# Antibody Fv mutations against a RelE/ParE family toxin

The target is a bacterial type II toxin-antitoxin system RelE/ParE family toxin.

Target sequence: MRIIWSPLAVDRASEIADYIAQDKPSAAEKWIDTVFSKVEQLKSSPEIGRIVPEIKDSQFRELIYGNYRIIYRIETKQISILTIRHGKQILPINEIRLQA

Starting Fv, numbered sequentially along each chain: VH: QVQLVESGGGVVRPGRSLRLSCAASGFTSDPKAMNWVRQAPGKGLEWVAYISYSGSVKYYRDSVKGRFTISRDDSKNTLYLQMNSLRTEDTAVYYCARKESEKLETILFPLTMAVWGLGTTVTVSS VL: DIVMTQSPLSLSVTPGEPASISCRSSQSLYHRHLGNQLDWYLQKPGHSPQLLIYLASNRASGVPDRFSGSGSGTEYTLKISRVEAEDVGVYYCMQTRFHPYTFGQGTKLEIK

This is the structural model for those sequences.
Amino acid sequence: MRIIWSPLAVDRASEIADYIAQDKPSAAEKWIDTVFSKVEQLKSSPEIGRIVPEIKDSQFRELIYGNYRIIYRIETKQISILTIRHGKQILPINEIRLQA
Amino acid sequence: QVQLVESGGGVVRPGRSLRLSCAASGFTSDPKAMNWVRQAPGKGLEWVAYISYSGSVKYYRDSVKGRFTISRDDSKNTLYLQMNSLRTEDTAVYYCARKESEKLETILFPLTMAVWGLGTTVTVSS
Amino acid sequence: DIVMTQSPLSLSVTPGEPASISCRSSQSLYHRHLGNQLDWYLQKPGHSPQLLIYLASNRASGVPDRFSGSGSGTEYTLKISRVEAEDVGVYYCMQTRFHPYTFGQGTKLEIK
């Protein structure tokens, strides 16, 4: 399956990496490497992420990396990476569904 | 068709302040990461400051840290650069430029400045 | 800070002939997931800069295919296969791998 990064997910990933780099650039490098590695697993194992508990729809799943949630949707021929959020942030469910 | 337009430039003496604005014209897309880039007369391009799309992360070149503040007001689609304690070496044309991102079919991030403003001139002289 | 060094600083080219501009960085700009974080810009006389090439080798939208970028790590090249009069201006490389972002000093391209 093909991986598609939404514009929001790209912006969120960049911002998080920039935020981490203000304190420790090497940690930002590791964070990015790990995020891409986890997302790559979805090509062969799309259902490895758990169903997003705030969204009652099994198409919407998440990968967990530390305090970060990588929110994605399983589609017919692709996986859309919708956003990345800190686990303590309120998830904007309506906006995430509209990204379809 | 989307265009960025800077304003707020002028001629000031050293030690004074100016506030630059950058407004999006014909713009309907979500907020993007923004940069200020400057160019002294007859010289090359110099990156000045960066603000993330949400405004939570800011970077500055060392020579302007503590004097310049980048900010944004997304309700007005406007980027600002507050320039305090201006020096003669701050004399330049100032451009705003934005990072562009669209849906990606690859793992590569487009971290580039695809959209540039027209520039506004700041002259600091005694 | 990452130093970006362009060569040559000035070019004079006969129309229709190729041109080549090099850019060297003081550290590798390569990231195994993000690629080579090196961009090329053209500033035509009296105009704002415009993006030509991003991530070392990708042409920006609307850029003619006579422009190509190549290189990796610390060495990058912009090539123009057949220079046209509209290509006159100053070419800049810029790295976005490390803060602060830095430009090369620029290469002025003129027509003979």

All structures and binding outcomes here are computed predictions, not measurements.

## Trial 1: heavy Ser56Arg

Problem: What does heavy Ser56Arg, in CDR-H2, do to the starting design?

Solution: The model rates it less likely to bind, so the start remains the incumbent, the best design so far. Heavy Ser56 hydrogen-bonds to target Glu15, whereas the arginine variant cannot be placed reliably. A long, positive side chain may fit poorly here despite the nearby acid.

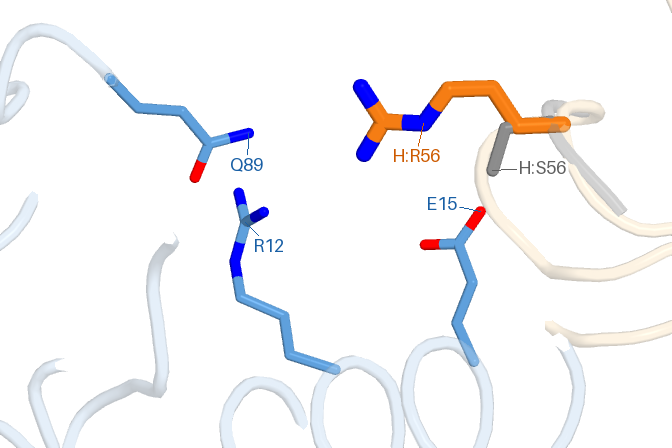
Heavy Ser56Arg, with the old side chain gray, the new one orange, and target Arg12, Glu15 and Gln89 blue. These views use one predicted model apiece and draw its polar contacts as dashes; the text counts only contacts that most of the models share.

## Trial 2: heavy Pro31His and Ser54Asn

Problem: How do heavy Pro31His in CDR-H1 and Ser54Asn in CDR-H2 fare?

Solution: Binding becomes far less likely, by the model. Heavy Pro31 only grazes target Asp11, while heavy Ser54 hydrogen-bonds to target Glu15. The variant has no dependable pose; disturbing that bond is a plausible but unisolated cause.

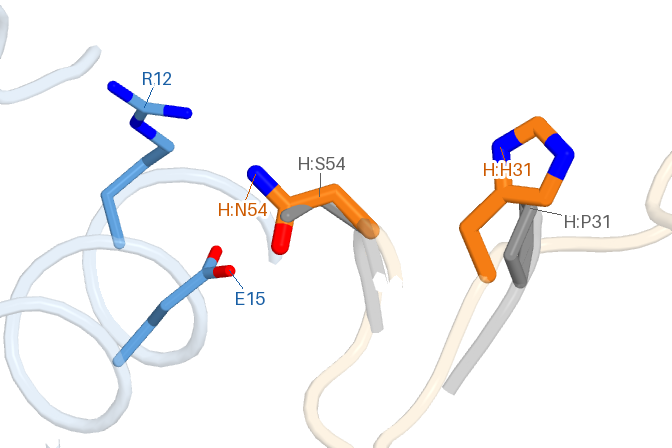
Heavy Ser54Asn and Pro31His overlaid near target Arg12 and Glu15.

## Trial 3: heavy Glu105Asp and Phe109Tyr

Problem: What follows from heavy Glu105Asp and Phe109Tyr in CDR-H3?

Solution: The pair is modelled as more likely to bind and becomes the incumbent. Heavy Glu105 loses a salt bridge with target Arg2 and packing against Ile4; heavy Phe109 loses contact with target Val10, Ala13 and Phe36. Neither replacement touches the target steadily.

Elsewhere, heavy Leu108 gains packing against target Trp5, light His33 gains a hydrogen bond to target Asp33, and heavy Val57 leaves target Gln22. The benefit may therefore be indirect, through a resettled loop.

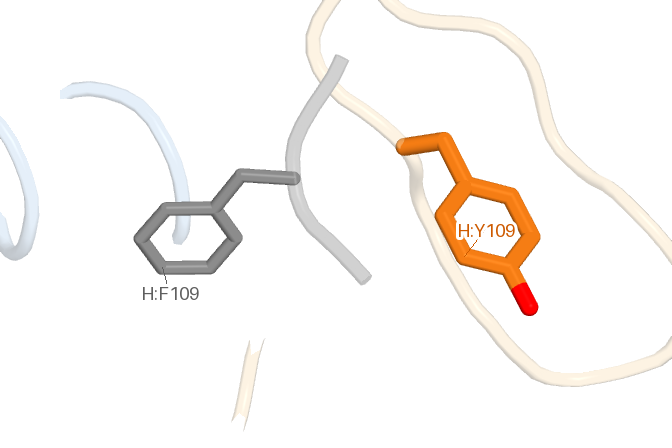
Heavy Phe109Tyr in overlay, with no target residue near enough to draw.

## Trial 4: heavy Pro31Ser and Ser52Glu

Problem: What happens with heavy Pro31Ser and, in CDR-H2, Ser52Glu?

Solution: The model finds this variant far less likely to bind and cannot settle its position. Heavy Pro31 hardly meets the target, but heavy Ser52 rests against target Glu15 and hydrogen-bonds to it. A glutamate there would probably repel that acid.

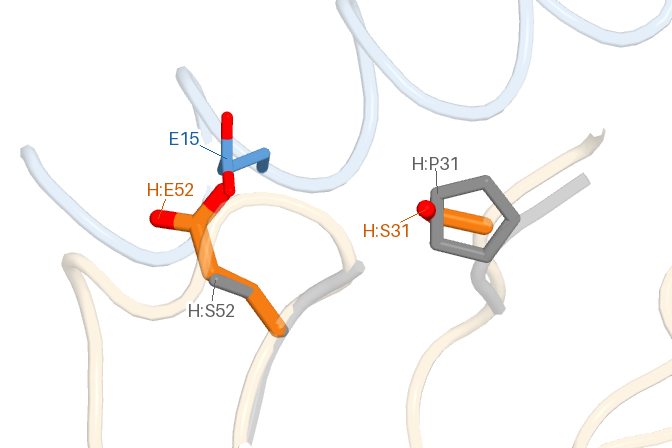
Heavy Ser52Glu and Pro31Ser overlaid with target Glu15.

## Trial 5: heavy Tyr50Phe and Ser52Ile

Problem: How does CDR-H2 respond to heavy Tyr50Phe and Ser52Ile?

Solution: Predicted binding is far less likely, with no trustworthy pose. Each mutation removes a hydroxyl: heavy Tyr50 hydrogen-bonds to target Asp18, and heavy Ser52 to target Glu15. Nonpolar replacements may leave these carboxylates short of partners.

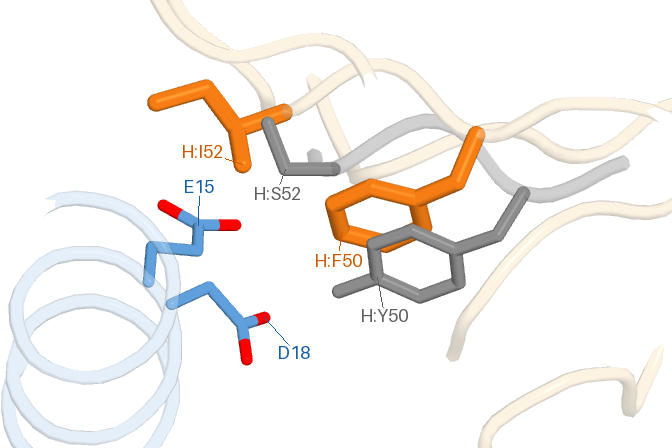
Heavy Ser52Ile and Tyr50Phe with target Glu15 and Asp18.

## Trial 6: heavy Ser52Tyr and light Arg97Val

Problem: What comes of heavy Ser52Tyr with light Arg97Val in CDR-L3?

Solution: The pair is far less likely to bind, by the model, and its placement is uncertain. Tyrosine may crowd the spot where heavy Ser52 meets target Glu15, and valine cannot keep light Arg97's salt bridge with target Glu29. Either could be responsible.

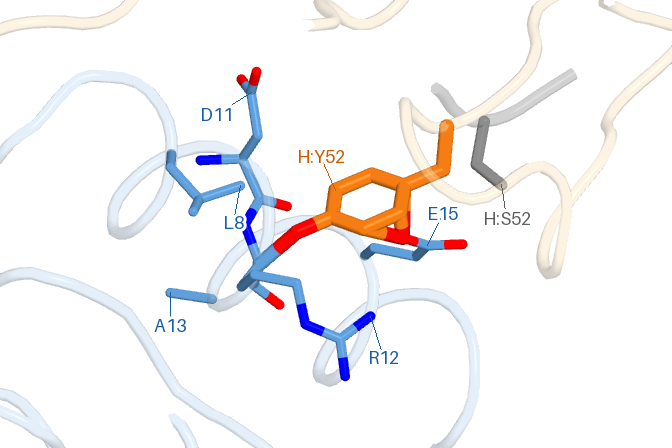
Heavy Ser52Tyr with target Leu8, Asp11, Arg12, Ala13 and Glu15.

## Trial 7: heavy Thr106Glu and Leu111Trp

Problem: How do heavy Thr106Glu and Leu111Trp in CDR-H3 compare with the incumbent?

Solution: They make binding less likely in the model. Heavy Thr106 brushes target Ile3 and Ile4, and the glutamate merely brushes target Arg2. Heavy Leu111 has no stable contact, while the tryptophan lies against target Ser14. Heavy Tyr53 also loses its packing against target Leu8, so the new contact may come at the expense of fit elsewhere.

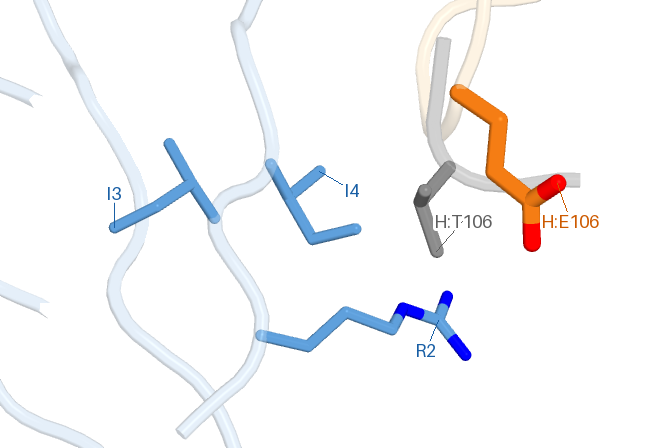
Heavy Thr106Glu with target Arg2, Ile3 and Ile4.

## Trial 8: light His99Asn

Problem: What does light His99Asn in CDR-L3 change?

Solution: The design becomes far less likely to bind, by the model, and has no reliable pose. Light His99 only skims target Asp18, so its contacts do not explain an effect this large.

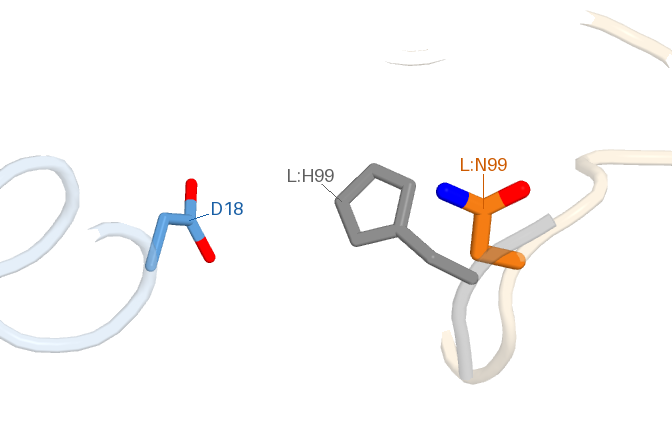
Light His99Asn beside target Asp18.

## Trial 9: heavy Leu108His and light His31Phe

Problem: What results from heavy Leu108His in CDR-H3 and light His31Phe in CDR-L1?

Solution: The model judges them less likely to bind. Heavy Leu108 sits against target Trp5 and Val10; the histidine instead hydrogen-bonds to the backbone of target Trp5 and touches Ser6 and Pro7. Light His31 grazes target Glu29 and Ile32, while the phenylalanine packs against target Ser14, Ala17 and Ile32.

The pose shifts, bringing heavy Thr106 and Ile107 onto target Trp5. Heavy Tyr50 switches from target Asp18 to Glu15, heavy Ser52 loses its bond to target Glu15, and heavy Lys32 loses its salt bridge with target Asp11. These losses may outweigh the gains.

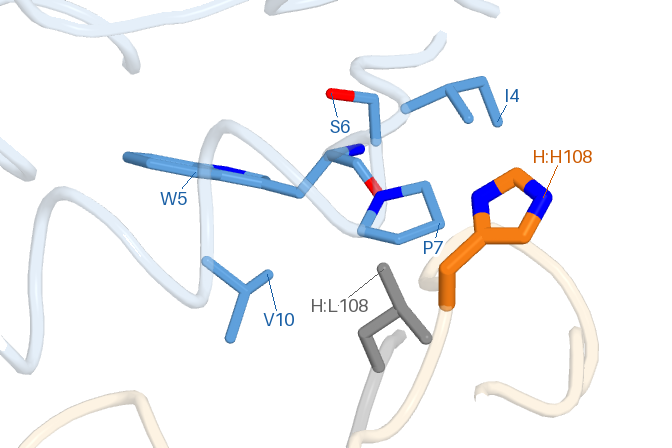
Heavy Leu108His with target Ile4, Trp5, Ser6, Pro7 and Val10.

## Trial 10: heavy Thr106Glu and light Arg97Lys

Problem: How does heavy Thr106Glu fare alongside light Arg97Lys?

Solution: Binding is predicted to be far less likely, and no clear pose emerges. Heavy Thr106 has little contact to lose. Lysine keeps light Arg97's charge but may lack the geometry to pair with target Glu29, though the trial cannot separate the mutations.

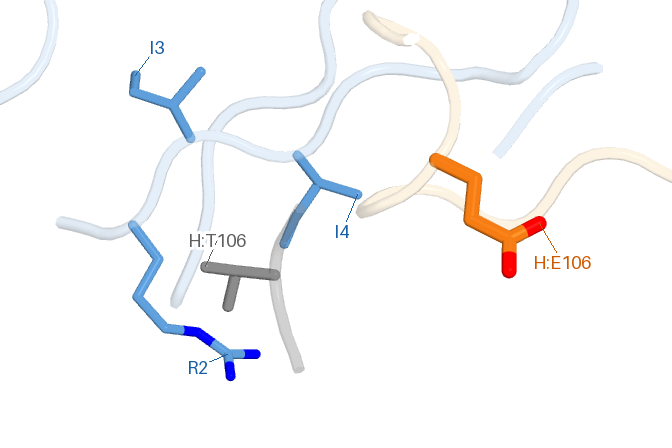
Heavy Thr106Glu overlaid near target Arg2, Ile3 and Ile4.

## Trial 11: heavy Thr106Tyr and light His33Ile

Problem: What about heavy Thr106Tyr with light His33Ile in CDR-L1?

Solution: By the model, this variant is far less likely to bind and cannot be positioned dependably. Light His33 hydrogen-bonds to target Asp33 and packs against it and target Phe36. Isoleucine's side chain cannot make that bond, and tyrosine's bulk at heavy position 106 may also matter.

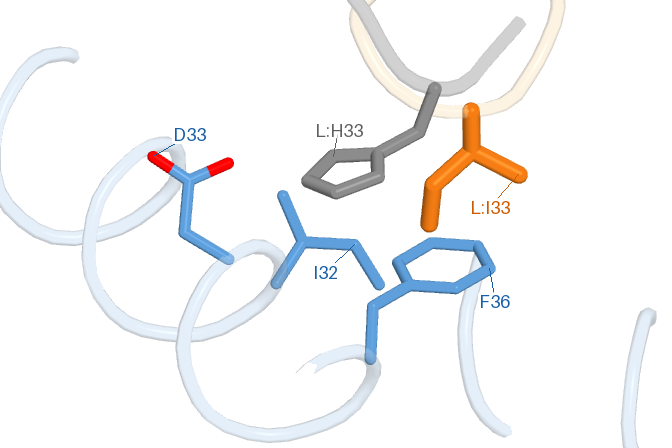
Light His33Ile overlaid near target Ile32, Asp33 and Phe36.

## Trial 12: heavy Lys99Met and Thr106Glu

Problem: Where do heavy Lys99Met and Thr106Glu, both in CDR-H3, leave the design?

Solution: They leave it far less likely to bind in the model, without a settled pose. Heavy Lys99 only lightly touches target Asp11 and Ser14, and heavy Thr106 is similarly peripheral. Removing a positive charge while adding a negative one may be unfavorable beside this acidic helix.

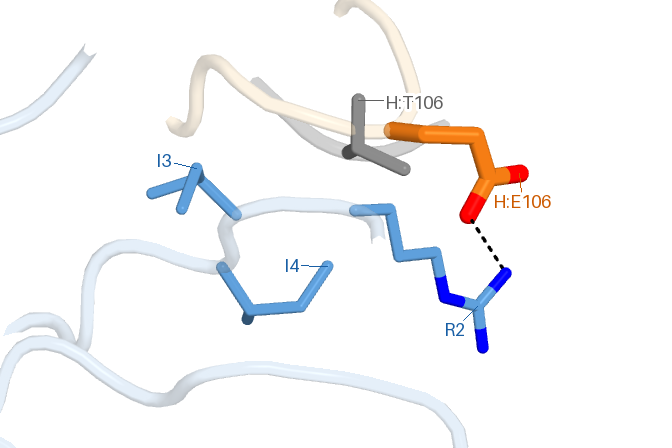
Heavy Thr106Glu beside target Arg2, Ile3 and Ile4.

## Trial 13: heavy Ser54Thr and Thr106Glu

Problem: What is the effect of heavy Ser54Thr with Thr106Glu?

Solution: The model makes binding far less likely and offers no firm placement. Heavy Ser54 hydrogen-bonds to target Glu15 through both backbone and side chain. Threonine's extra methyl may disturb that arrangement, but heavy Thr106Glu could also be responsible.

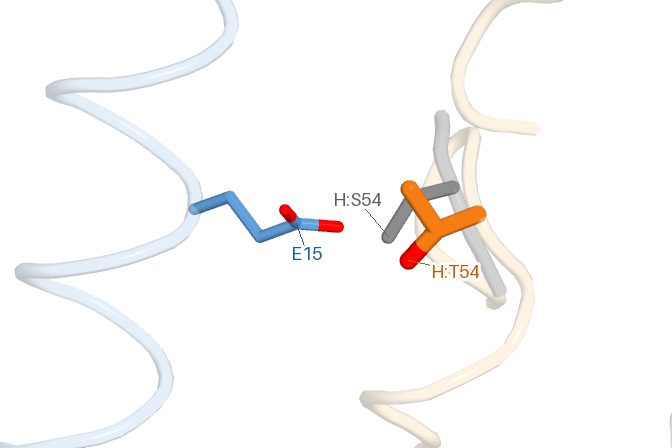
Heavy Ser54Thr overlaid beside target Glu15.

## Trial 14: heavy Lys103Phe and light Arg32His

Problem: How do heavy Lys103Phe in CDR-H3 and light Arg32His in CDR-L1 perform?

Solution: Together they are modelled as far less likely to bind, with the pose unresolved. Heavy Lys103 just reaches target Ile4, whereas light Arg32 forms a salt bridge with target Asp33. Histidine is mostly neutral, so the loss of two positive charges may explain the result.

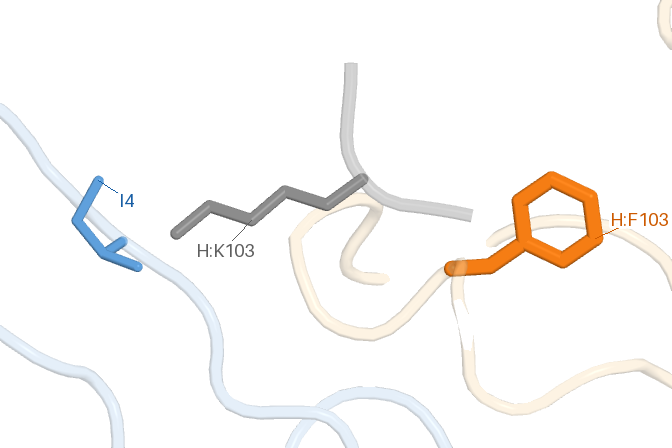
Heavy Lys103Phe overlaid beside target Ile4.

## Trial 15: heavy Ser101His

Problem: What does heavy Ser101His do in CDR-H3?

Solution: It makes the design far more likely to bind, by the model, and joins the incumbent. In the previous incumbent, heavy Ser101 has no lasting target contact. Histidine packs against target Val10 and hydrogen-bonds to Asp11, probably because its polar ring reaches farther.

That seems to outweigh three losses: heavy Tyr53's hydrogen bond to target Arg12, heavy Leu108's packing against target Trp5, and light Arg32's salt bridge with target Asp33.

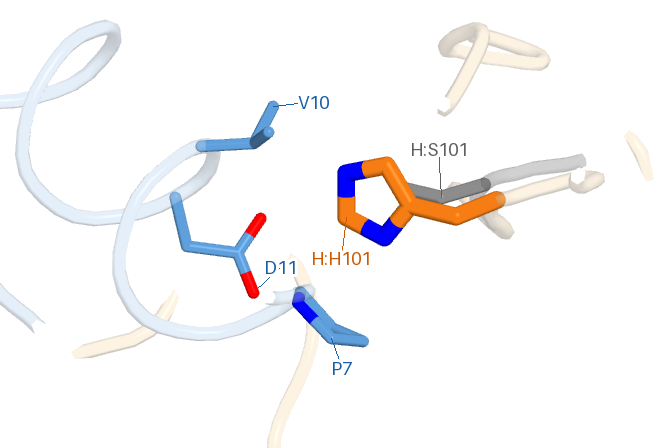
Heavy Ser101His with target Pro7, Val10 and Asp11.

## Trial 16: heavy Ile107Gly and Pro110Ala

Problem: How does CDR-H3 respond to heavy Ile107Gly and Pro110Ala?

Solution: Binding is more likely in the model, and both mutations enter the incumbent. Neither old residue contacts the target steadily, nor does the alanine, but the glycine forms a backbone-to-backbone hydrogen bond with target Trp5.

Heavy Leu108 regains target Trp5, and heavy His101 trades packing against target Val10 for packing against Pro7 and a bond to its backbone. Heavy Lys32 loses its salt bridge with target Asp11, and heavy Thr106 leaves target Arg2. A more flexible loop may reach the target's strand more easily, though neither mutation is tested alone.

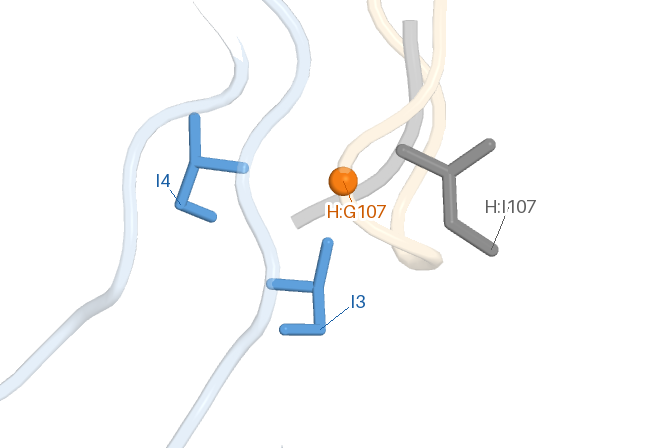
Heavy Ile107Gly with target Ile3 and Ile4.

## Trial 17: heavy Lys58His and Leu108Trp

Problem: What follows from heavy Lys58His in CDR-H2 and Leu108Trp in CDR-H3?

Solution: The model finds the variant about as likely to bind, so the incumbent stays. Heavy position 58 keeps its bond to target Gln22, which uses the binder's backbone. Tryptophan retains leucine's contacts with target Trp5 and Phe36 and adds Val10, without evident benefit to the pair.

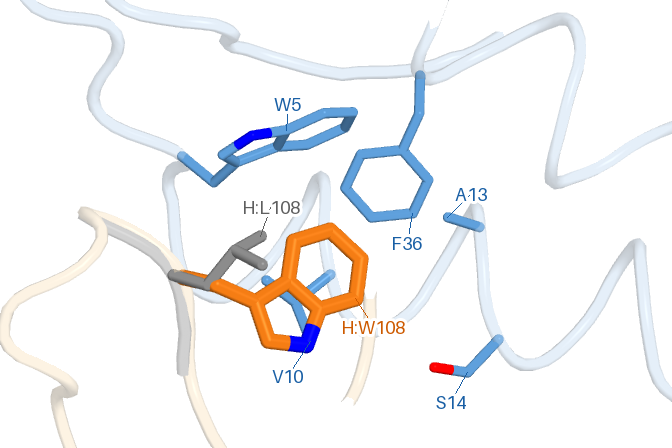
Heavy Leu108Trp with target Trp5, Val10, Ala13, Ser14 and Phe36.

## Trial 18: heavy Ser56His

Problem: How does heavy Ser56His compare with the incumbent?

Solution: The predicted likelihood of binding is about unchanged, and serine stays. Histidine only grazes target Glu15, giving up serine's hydrogen bond, and heavy Ser54 loses its backbone bond to the same residue. These bonds appear dispensable, suggesting that arginine's trouble in trial 1 lies in its length or charge.

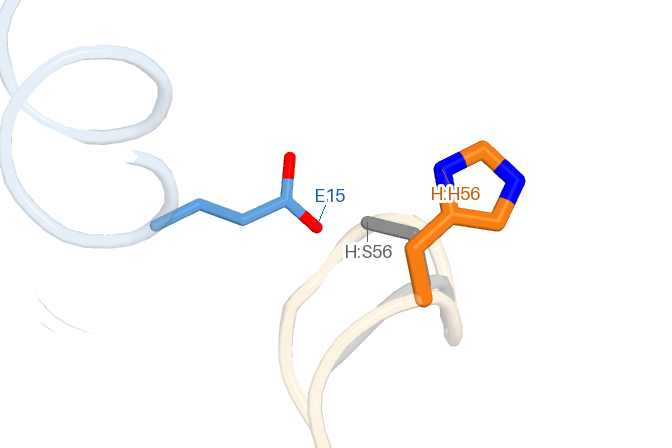
Heavy Ser56His beside target Glu15.

## The final design and what the target wants

The overall best design carries heavy Ser101His, Glu105Asp, Ile107Gly, Phe109Tyr and Pro110Ala. By the model, it is far more likely to bind than the start, and its interface is confidently predicted.

Final sequence: VH: QVQLVESGGGVVRPGRSLRLSCAASGFTSDPKAMNWVRQAPGKGLEWVAYISYSGSVKYYRDSVKGRFTISRDDSKNTLYLQMNSLRTEDTAVYYCARKEHEKLDTGLYALTMAVWGLGTTVTVSS VL: DIVMTQSPLSLSVTPGEPASISCRSSQSLYHRHLGNQLDWYLQKPGHSPQLLIYLASNRASGVPDRFSGSGSGTEYTLKISRVEAEDVGVYYCMQTRFHPYTFGQGTKLEIK

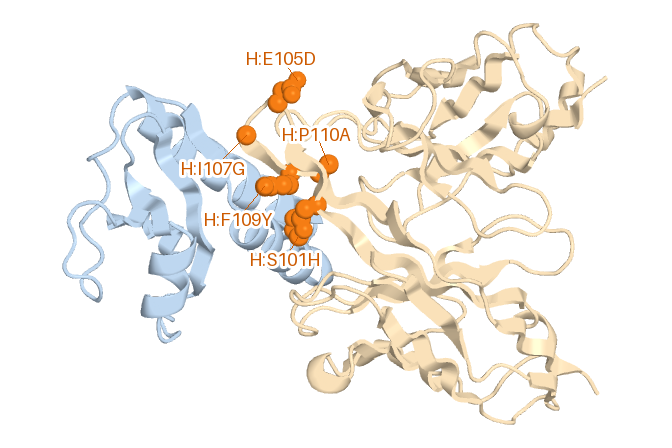
The whole final complex, with the target pale blue, the binder pale orange and side chains that differ from the start as orange spheres.

The predictions favor hydroxyl groups along the target's acidic helix: small serines at heavy 52 and 54 for target Glu15, and heavy Tyr50 for target Asp18. Heavy Tyr53, Val57 and Tyr59 pack around them, while heavy 56 accepts serine or histidine.

In CDR-H3, the clearest single preference is heavy His101, which reaches target Pro7 and Asp11. Heavy Gly107, favored together with Ala110, offers its backbone to target Trp5. A large hydrophobic residue at heavy 108 covers target Trp5 and Phe36, and in the final model heavy Tyr109 lies against target Ser6, Pro7 and Val10.

On the light chain, the predictions favor keeping His99, along with His33 against target Asp33 and Phe36, and light Arg97 opposite target Glu29.

They disfavor bulkier or acidic residues at heavy 52, larger ones at heavy 54, arginine at heavy 56, glutamate or tyrosine at heavy 106, and removal of positive charges near the target's acids. Most of these cautions come from paired mutations, so the share of each remains uncertain.